The target is a plasmid stabilization system protein from Alphaproteobacteria.

Target sequence: MTRPWRLTRQAEESLTEIALWTYETFGPAQAEAYEAELLDCCERIAAGEAVTQGCDVLVPGAEGLRFARAGGHHVVFVEREGAVVVVDVVHQRMDLARRVRELGH

Starting antibody Fv, with heavy (HC) and light (LC) chains each numbered sequentially: VH: QVQLVQSGAEVKKPGASVKVSCKGSGYTFTGYGIHWVRQAPGQRLEWIGEIGPKTGKAYYNQKFKGRVTLTVDISASTAYMELSSLRSEDTAVYYCARNEGPSPGDDGMGVWGQGTLVTVSS VL: DVVMTQSPLSLPVTPGEPASISCRSSQSLLISLGTNDLNWYLQKPGQSPQLLIYGASNRFSGVPDRFSGSGSGTDFTLKISRVEAEDVGVYYCMQDLLSPDTFGQGTKVEIK

Co-folded model of the target and the binder:
Amino acid sequence: MTRPWRLTRQAEESLTEIALWTYETFGPAQAEAYEAELLDCCERIAAGEAVTQGCDVLVPGAEGLRFARAGGHHVVFVEREGAVVVVDVVHQRMDLARRVRELGH
Amino acid sequence: QVQLVQSGAEVKKPGASVKVSCKGSGYTFTGYGIHWVRQAPGQRLEWIGEIGPKTGKAYYNQKFKGRVTLTVDISASTAYMELSSLRSEDTAVYYCARNEGPSPGDDGMGVWGQGTLVTVSS
Amino acid sequence: DVVMTQSPLSLPVTPGEPASISCRSSQSLLISLGTNDLNWYLQKPGQSPQLLIYGASNRFSGVPDRFSGSGSGTDFTLKISRVEAEDVGVYYCMQDLLSPDTFGQGTKVEIK
Repeated sequence: MTRPWRLTRQAEESLTEIALWTYETFGPAQAEAYEAELLDCCERIAAGEAVTQGCDVLVPGAEGLRFARAGGHHVVFVEREGAVVVVDVVHQRMDLARRVRELGH
Repeated sequence: QVQLVQSGAEVKKPGASVKVSCKGSGYTFTGYGIHWVRQAPGQRLEWIGEIGPKTGKAYYNQKFKGRVTLTVDISASTAYMELSSLRSEDTAVYYCARNEGPSPGDDGMGVWGQGTLVTVSS
Repeated sequence: DVVMTQSPLSLPVTPGEPASISCRSSQSLLISLGTNDLNWYLQKPGQSPQLLIYGASNRFSGVPDRFSGSGSGTDFTLKISRVEAEDVGVYYCMQDLLSPDTFGQGTKVEIK
């Protein structure tokens, strides 16, 4: 049984930006396939099937925030009250520690 | 033949800027990201950043953010790295390298330029 | 930054003999079952680095099969089954999971 999961507004905005970039760069088929890959990662996180790490390895005191790799991005999430809340999707080359601090963990 | 050719060696004084070029040939330039990596004498390799040549989006090692700017000229199939406010510890060989595999994923840096020695001395 | 630690830092070898280089990361590099963001490079004397192994265990195009990579999580190994004279140089492991990309100190392989 997969736990419920949802996206924050920031995570939705990030996914929209990724989809637009992928569409402009590679066309609609690749954009659709890549978005499906990112959303599949969210499903695997909620099912307890994804490889994940705590963001506290990057930012002391960021316990509770975790990340998983999907394609060229990190899916950043928290687990709250039996659900998964995806708080951002961040390019693998971006400074994840800085982004985690910006999220106000 | 896939190839990256860099501009020649530079000698600079502290406080100056340097701009190193990296021209790609033998492949579709806009299909691959370009990394920049440096190596100070006797030291390990150090990643500076990566630029996507189609979008011009650049990602930087925070150690260099504020002093380094990555750009591309698509019509010339050339990437550039500019490092400002040079210090003696910036003396190094600077390499460009092609990211293998299409964005957004990658398979390492498979094609490297010949390197550009930048010497910073008073 | 993810710290990459290589051992040994100097490795004198006899041609025809096997060689093994260890790399340890300060964070797990595992991204899925069997896949890690760990690469190996060789820098021959006077040359630019060249990619040997990506994803911890995949040989890059044109790399001889005497080179192999293994390991997972935080501990990785590069093996050369029979060292040849052309294999001398400095070997670097590198992680590209967490920005910035970081390299190990290097392992200098030389003929004794």

All structures and binding outcomes described here are computed, not measured.

## Design 1: HC D106G

HC Asp106, in CDR-H3, forms a salt bridge with target Arg93. Here D106G sharply lowers predicted binding. The variant has no reliable modelled pose, but the loss of a carboxylate paired with the arginine is the likely cause. The starting design remains the reference, the best so far and the basis for the next variant.

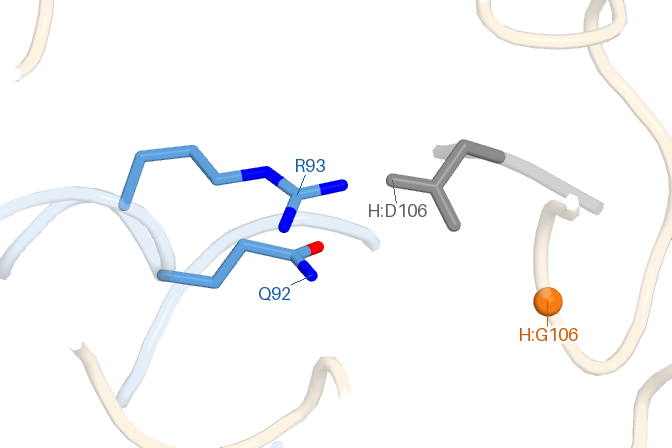
HC D106G overlaid on the reference pose, with the old side chain gray, the new residue orange, and target Gln92 and Arg93 blue. Only one of the repeated predictions is pictured each time, with dashes for its possible hydrogen bonds; some don't hold up in repeat predictions, and the text doesn't count them.

## Design 2: LC I31T and L97F

LC Ile31, in CDR-L1, rests against target Arg69. LC Leu97, in CDR-L3, contacts target His74 and hydrogen-bonds to it through the backbone. Under I31T and L97F, predicted affinity goes up greatly, and this design becomes the reference.

LC Thr31 still meets Arg69. LC Phe97 keeps the His74 contacts, spreads onto target Phe67 and Arg69, and adds a backbone hydrogen bond to Arg69, while LC Leu98 leaves Phe67. LC Ser32 gains hydrogen bonds to target Arg44 and Val51. Broader aromatic packing and a better-seated CDR-L1 may both contribute.

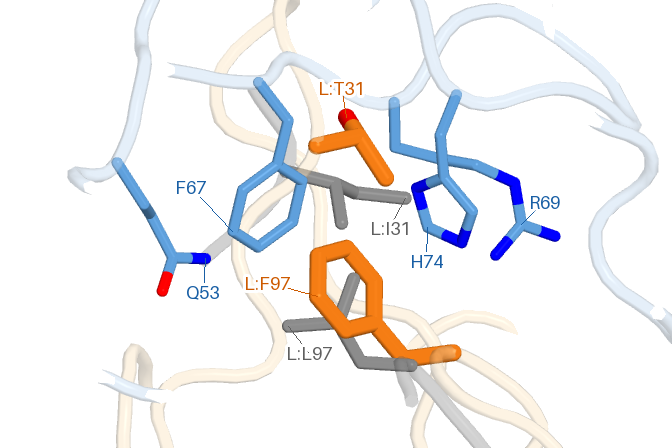
LC L97F and I31T with target Gln53, Phe67, Arg69 and His74.

## Design 3: HC K54N and LC T31I

HC Lys54, in CDR-H2, lies along target Glu24 and Thr25 and hydrogen-bonds to the Glu24 backbone. LC Thr31 contacts target Arg69. As a variant of the reference, the K54N and T31I design is predicted to be a much weaker binder.

The shorter HC Asn54 hardly reaches the target helix. LC Ile31 still meets Arg69, but LC Ser32 loses its hydrogen bonds to target Arg44, and HC Pro104 leaves target Phe26. The Arg44 bonds come and go with LC Thr31, suggesting that it supports them, though neither substitution is tested alone.

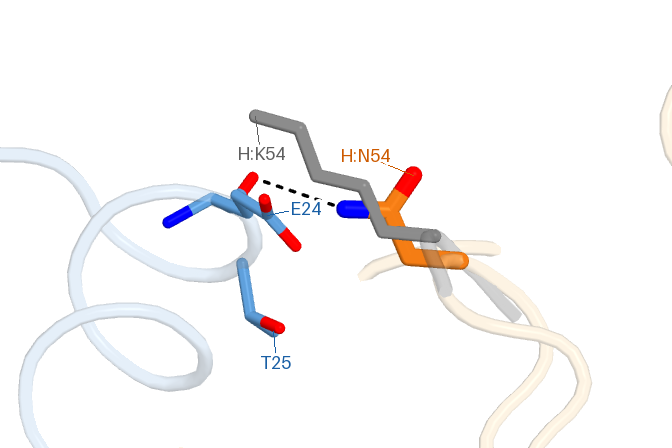
HC K54N with target Glu24 and Thr25.

## Design 4: HC G52Y

HC Gly52, in CDR-H2, makes no lasting contact with the target. With G52Y, the complex is expected to form more readily, and this design becomes the reference.

The new ring lies against target Trp21, Thr25 and Phe26. Covering this largely aromatic helix face probably outweighs the loss of the hydrogen bond from HC Lys54 to target Glu24.

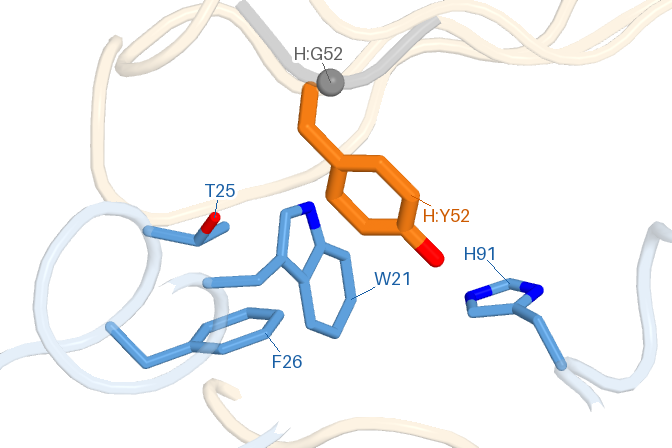
HC G52Y with target Trp21, Thr25, Phe26 and His91.

## Design 5: HC E50R and LC S32G

HC Glu50, in CDR-H2, forms a salt bridge with target Arg93, and LC Ser32 hydrogen-bonds to target Arg44, Val51 and Arg69. Together, E50R and S32G severely weaken predicted affinity.

No dependable pose emerges. Arginine would replace attraction to Arg93 with repulsion, while glycine removes a hydroxyl and may loosen CDR-L1. Either could account for the loss.

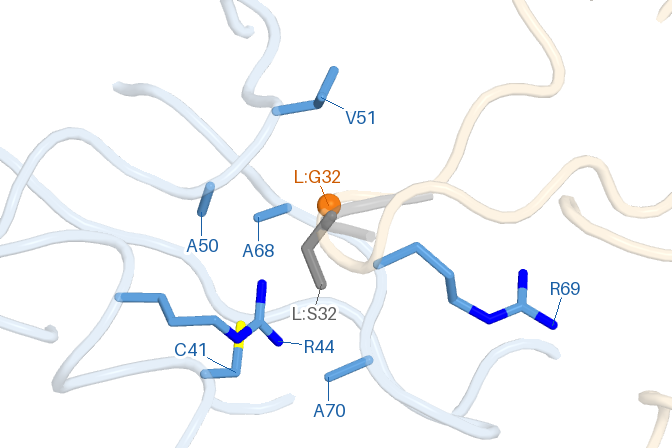
LC S32G overlaid on the reference pose, near target Arg44, Val51 and Arg69.

## Design 6: LC L33S and D96T

LC Leu33, in CDR-L1, leans on target Arg44, and the backbone of LC Asp96, in CDR-L3, hydrogen-bonds to target Arg69 and Gln92. The L33S and D96T variant is predicted to bind about as strongly as the reference and is not carried forward.

LC Ser33 only grazes Arg44, while LC Thr96 preserves the backbone bonds. HC Asp107 gains salt bridges to target Arg69 and Arg93 and a hydrogen bond to Gln92, which may offset any loss.

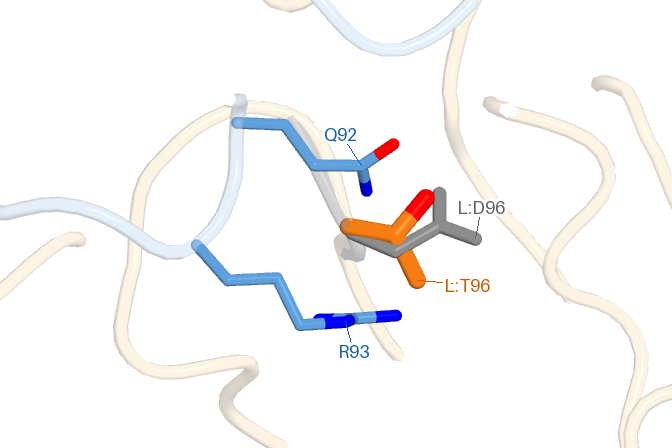
LC D96T with target Gln92 and Arg93.

## Design 7: LC L33K

LC Leu33, which contacts target Arg44, now becomes lysine. Here L33K keeps predicted binding steady, and the reference is unchanged.

Lysine also lies against Arg44 despite their like charges. Its methylene groups can plausibly stand in for leucine while the amine stays clear.

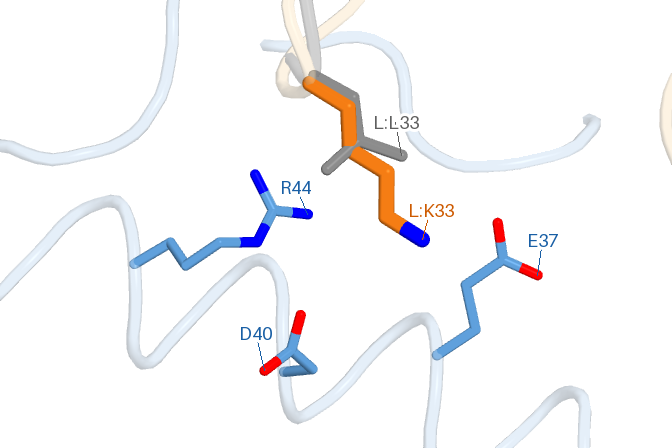
LC L33K with target Glu37, Asp40 and Arg44.

## Design 8: HC S103R

HC Ser103, in CDR-H3, hydrogen-bonds to target Gln30. Under S103R, computed affinity holds steady, so the reference stands.

Arginine trades that bond for a salt bridge with target Glu37. HC Pro104 also reaches target Thr22, and HC Asp106 hydrogen-bonds to target Gln92. The cost of desolvating and ordering a long charged side chain may cancel these gains.

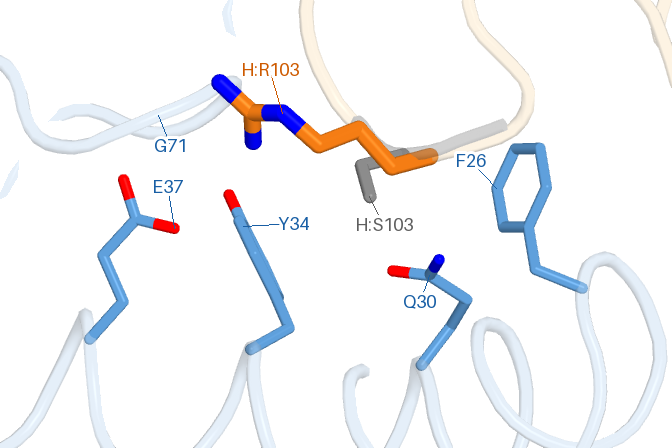
HC S103R with target Phe26, Gln30, Tyr34, Glu37 and Gly71.

## Design 9: HC K54T with LC L30Y and S99D

HC Lys54 contacts target Thr25, and LC Leu30, in CDR-L1, contacts target Val51. LC Ser99, in CDR-L3, sits against target Arg93 and hydrogen-bonds to the target backbone at Gln92 and Arg93. With K54T, L30Y and S99D, the design is a far weaker binder in the predictions.

Its pose is uncertain. Tyrosine may crowd Val51, aspartate may sit poorly against the target backbone, or threonine may fall short of the helix. These effects cannot be separated.

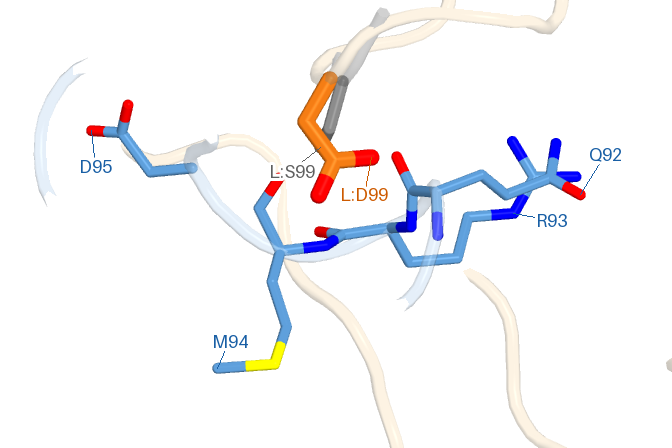
LC S99D overlaid on the reference pose, with target Gln92, Arg93, Met94 and Asp95.

## Design 10: LC D37Y

LC Asp37, in CDR-L1, forms a salt bridge with target Arg69. After D37Y, the complex is predicted to form much less readily.

Tyrosine finds no stable contact, the pose shifts, and LC Asp96 loses its backbone hydrogen bond to target Gln92. The charge pair probably helps position the light chain, a role that a bulky neutral ring cannot fill.

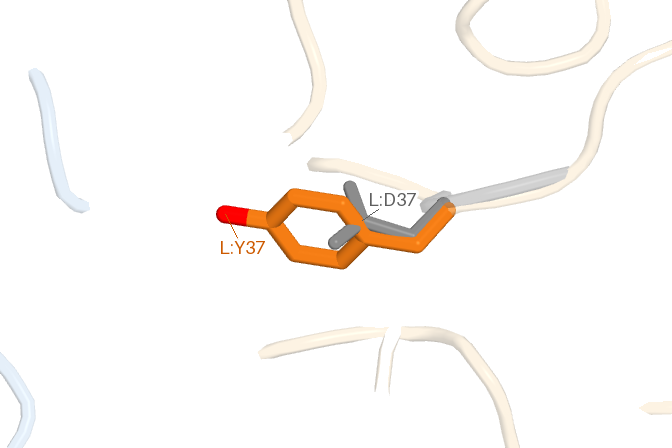
LC D37Y, with the reference binder overlaid on the new pose and no target residue near enough to draw.

## Design 11: HC G101S and S103R with LC L33K

HC Gly101, in CDR-H3, has no persistent target contact. HC Ser103 hydrogen-bonds to target Gln30, and LC Leu33 rests on target Arg44. Combining G101S, S103R and L33K improves predicted affinity, and all three pass into the new reference.

HC Ser101 and HC Arg103 merely brush target Phe26, the arginine also skimming Gln30. LC Lys33 stays on Arg44, and HC Pro104 gains target Thr22. These contacts do not readily explain the improvement. S103R and L33K are each neutral alone, so the gain may come from G101S, perhaps by stiffening the loop, or from the combination.

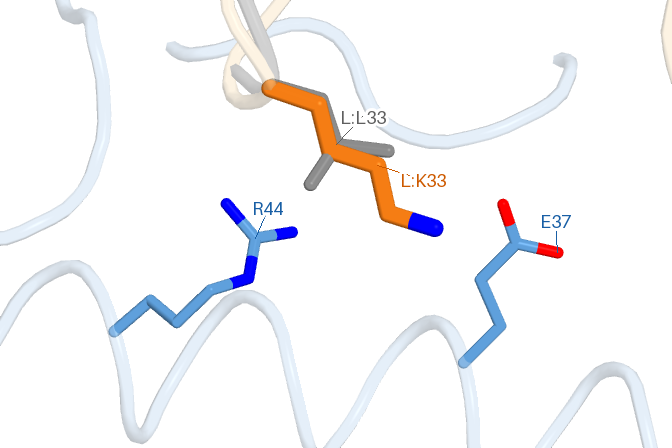
LC L33K with target Glu37 and Arg44.

## Design 12: HC E50I, T55F and P102D

HC Glu50 pairs with target Arg93. HC Thr55, in CDR-H2, contacts target Glu24 and Thr25, and HC Pro102, in CDR-H3, lightly touches target Phe26 and Gln30. The E50I, T55F and P102D variant is expected to bind far less strongly.

It cannot be placed reliably on the target. As in design 5, a carboxylate partner of Arg93 is removed, a plausible shared cause. The added ring or the loss of proline's rigidity could also matter.

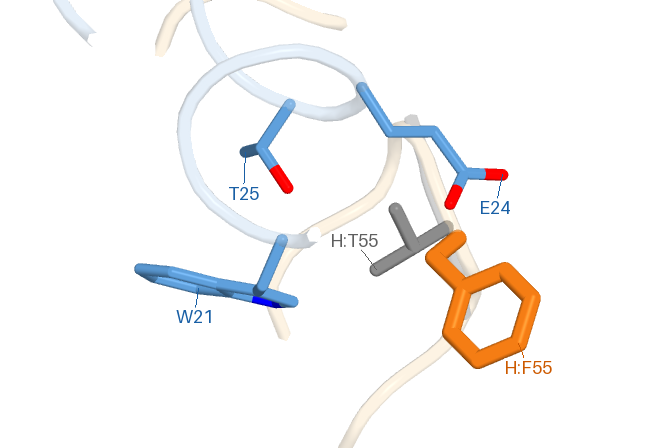
HC T55F overlaid on the reference pose, with target Trp21, Glu24 and Thr25.

## Design 13: HC T55R

HC Thr55, lying against target Glu24 and Thr25, is now substituted alone. Here T55R leaves modelled binding about level and is not retained.

Arginine forms a salt bridge with Glu24 but gives up Thr25, and HC Lys54 gains contact with Glu24. As in design 8, the new ion pair seems only to repay what it displaces.

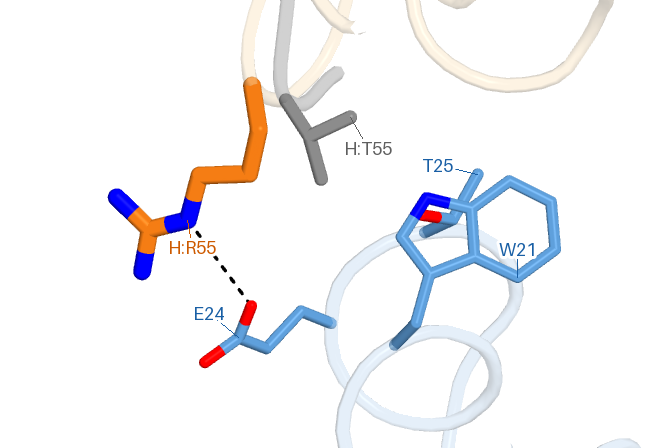
HC T55R with target Trp21, Glu24 and Thr25.

## Design 14: HC P104K and LC D96W

HC Pro104, in CDR-H3, nestles among target Trp21, Thr22, Phe26 and Tyr34. The LC Asp96 backbone hydrogen-bonds to target Arg69 and Gln92. Under P104K and D96W, predicted affinity goes down steeply.

HC Lys104 makes no sustained contact, and LC Trp96 keeps only the Arg69 bond. HC Tyr52 also leaves target Thr25 and Phe26, and HC Asp106 loses its salt bridge to target Arg93. A flexible, charged side chain probably fits the aromatic cluster less well than proline's compact ring, although tryptophan's bulk may share the blame.

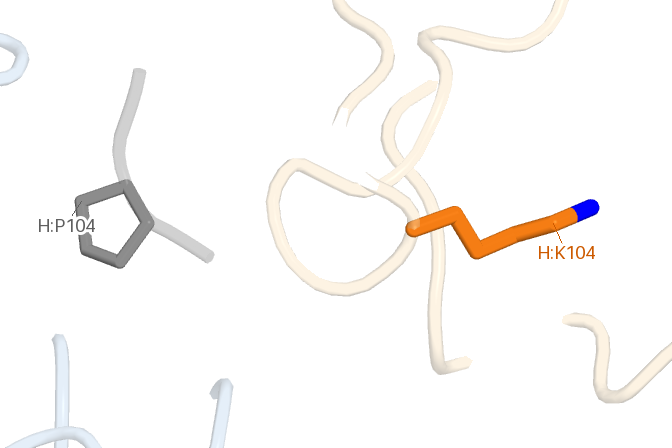
HC P104K, with the reference binder overlaid on the new pose and no target residue near enough to draw.

## Design 15: HC P104Y and G105S with LC S99Y

HC Pro104 occupies the same aromatic cluster, and HC Gly105 just reaches target Gly71, Gly72 and Gln92. LC Ser99 contacts target Arg93 and hydrogen-bonds to its backbone. Relative to the reference, the P104Y, G105S and S99Y design is predicted to be a much weaker binder.

No trustworthy pose is found. Every substitution adds bulk, and replacing a proline-glycine pair may reshape CDR-H3, so both crowding and loop distortion are plausible.

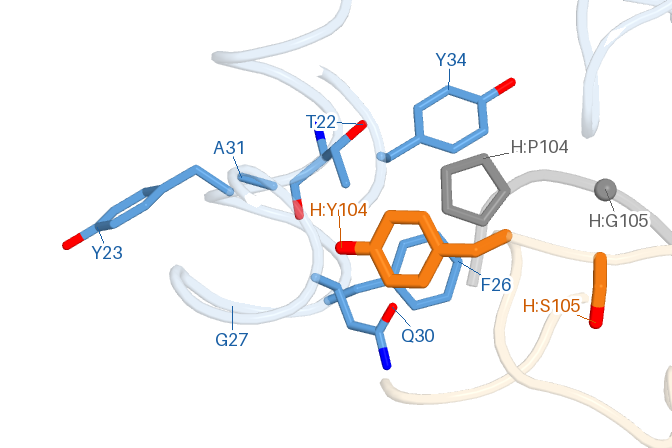
HC P104Y and G105S overlaid on the reference pose, near target Thr22, Phe26, Gln30 and Tyr34.

## Design 16: HC Y59W and LC K33Q

HC Tyr59, in CDR-H2, lies against target His91 and Arg93, and LC Lys33 against target Arg44. With Y59W and K33Q, the complex is expected to form about as readily, and the reference is kept.

HC Trp59 retains those contacts and extends to target Met94, whereas LC Gln33 scarcely meets Arg44. A small gain and a small loss may cancel, or neither may matter much.

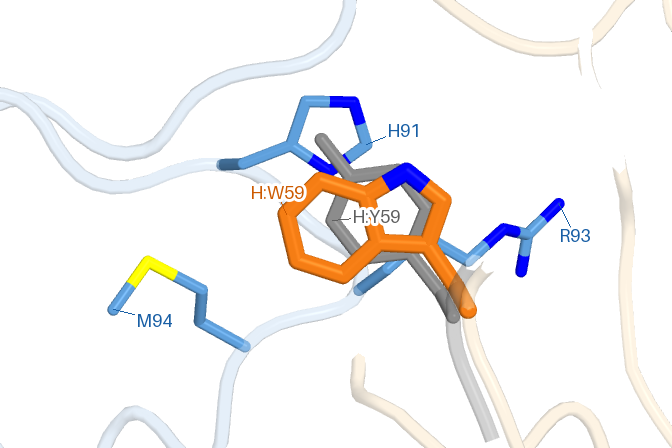
HC Y59W with target His91, Arg93 and Met94.

## Design 17: LC S99T

LC Ser99 touches target Arg93 and hydrogen-bonds to its backbone. S99T leaves predicted affinity essentially as it is and is not adopted.

Threonine keeps the packing without the hydrogen bond, which suggests that this bond contributes little.

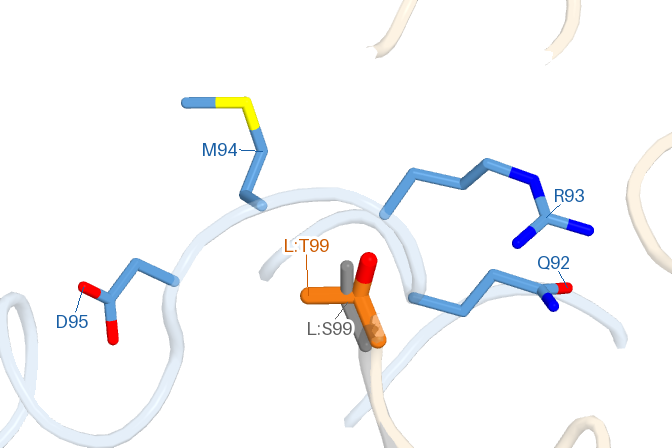
LC S99T with target Gln92, Arg93, Met94 and Asp95.

## Design 18: HC Y52F with LC S99G and D101I

HC Tyr52 covers target Trp21, Thr25 and Phe26. In CDR-L3, LC Ser99 hydrogen-bonds to the backbone of target Arg93, and LC Asp101 forms a salt bridge with its side chain. The Y52F, S99G and D101I variant is predicted to bind about as strongly, leaving the reference in place.

HC Phe52 covers the same residues, so the hydroxyl appears dispensable. LC Gly99 makes a backbone hydrogen bond with target Gln92, and LC Ile101 rests against Arg93. LC Asp96 now forms a salt bridge with Arg93, probably compensating for the lost carboxylate.

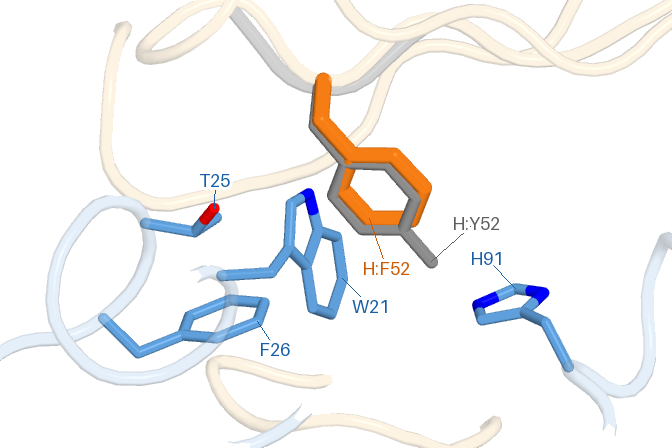
HC Y52F with target Trp21, Thr25, Phe26 and His91.

## The resulting binder

Design 11 is the best overall, with a confidently modelled interface and much stronger predicted binding than the start. It carries HC G52Y, G101S and S103R, and LC I31T, L33K and L97F.

Final sequence: VH: QVQLVQSGAEVKKPGASVKVSCKGSGYTFTGYGIHWVRQAPGQRLEWIGEIYPKTGKAYYNQKFKGRVTLTVDISASTAYMELSSLRSEDTAVYYCARNESPRPGDDGMGVWGQGTLVTVSS VL: DVVMTQSPLSLPVTPGEPASISCRSSQSLLTSKGTNDLNWYLQKPGQSPQLLIYGASNRFSGVPDRFSGSGSGTDFTLKISRVEAEDVGVYYCMQDFLSPDTFGQGTKVEIK

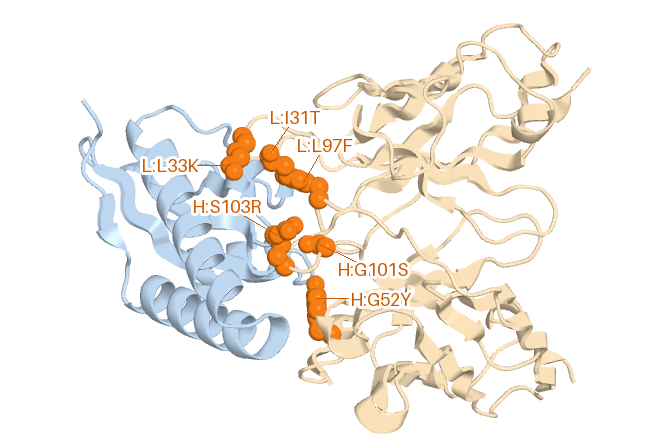
The whole final complex, with the target pale blue, the binder pale orange and the side chains that differ from the start as orange spheres.

The predictions favor carboxylates facing the target's arginines: HC Asp106 at Arg93 and LC Asp37 at Arg69, each supported by a single substitution, and probably HC Glu50 at Arg93. They favor covering the target's Trp21 and Phe26 with an aromatic ring at HC 52 and, on less direct evidence, a compact proline at HC 104. LC Thr31 and LC Phe97 are favored as a pair around target Arg69, with LC Ser32 supplying hydrogen bonds alongside.

There is more latitude at LC 33 and at HC 55, 59 and 103, and the extra salt bridges to target Glu24 or Glu37 bring no predicted gain by themselves. LC 99 accepts small neutral residues, and LC Asp101 appears replaceable when another carboxylate takes over. The predictions argue against removing or reversing the key negative charges, and they disfavor the combinations that put bulky or newly charged side chains at HC 104, LC 96 or LC 99.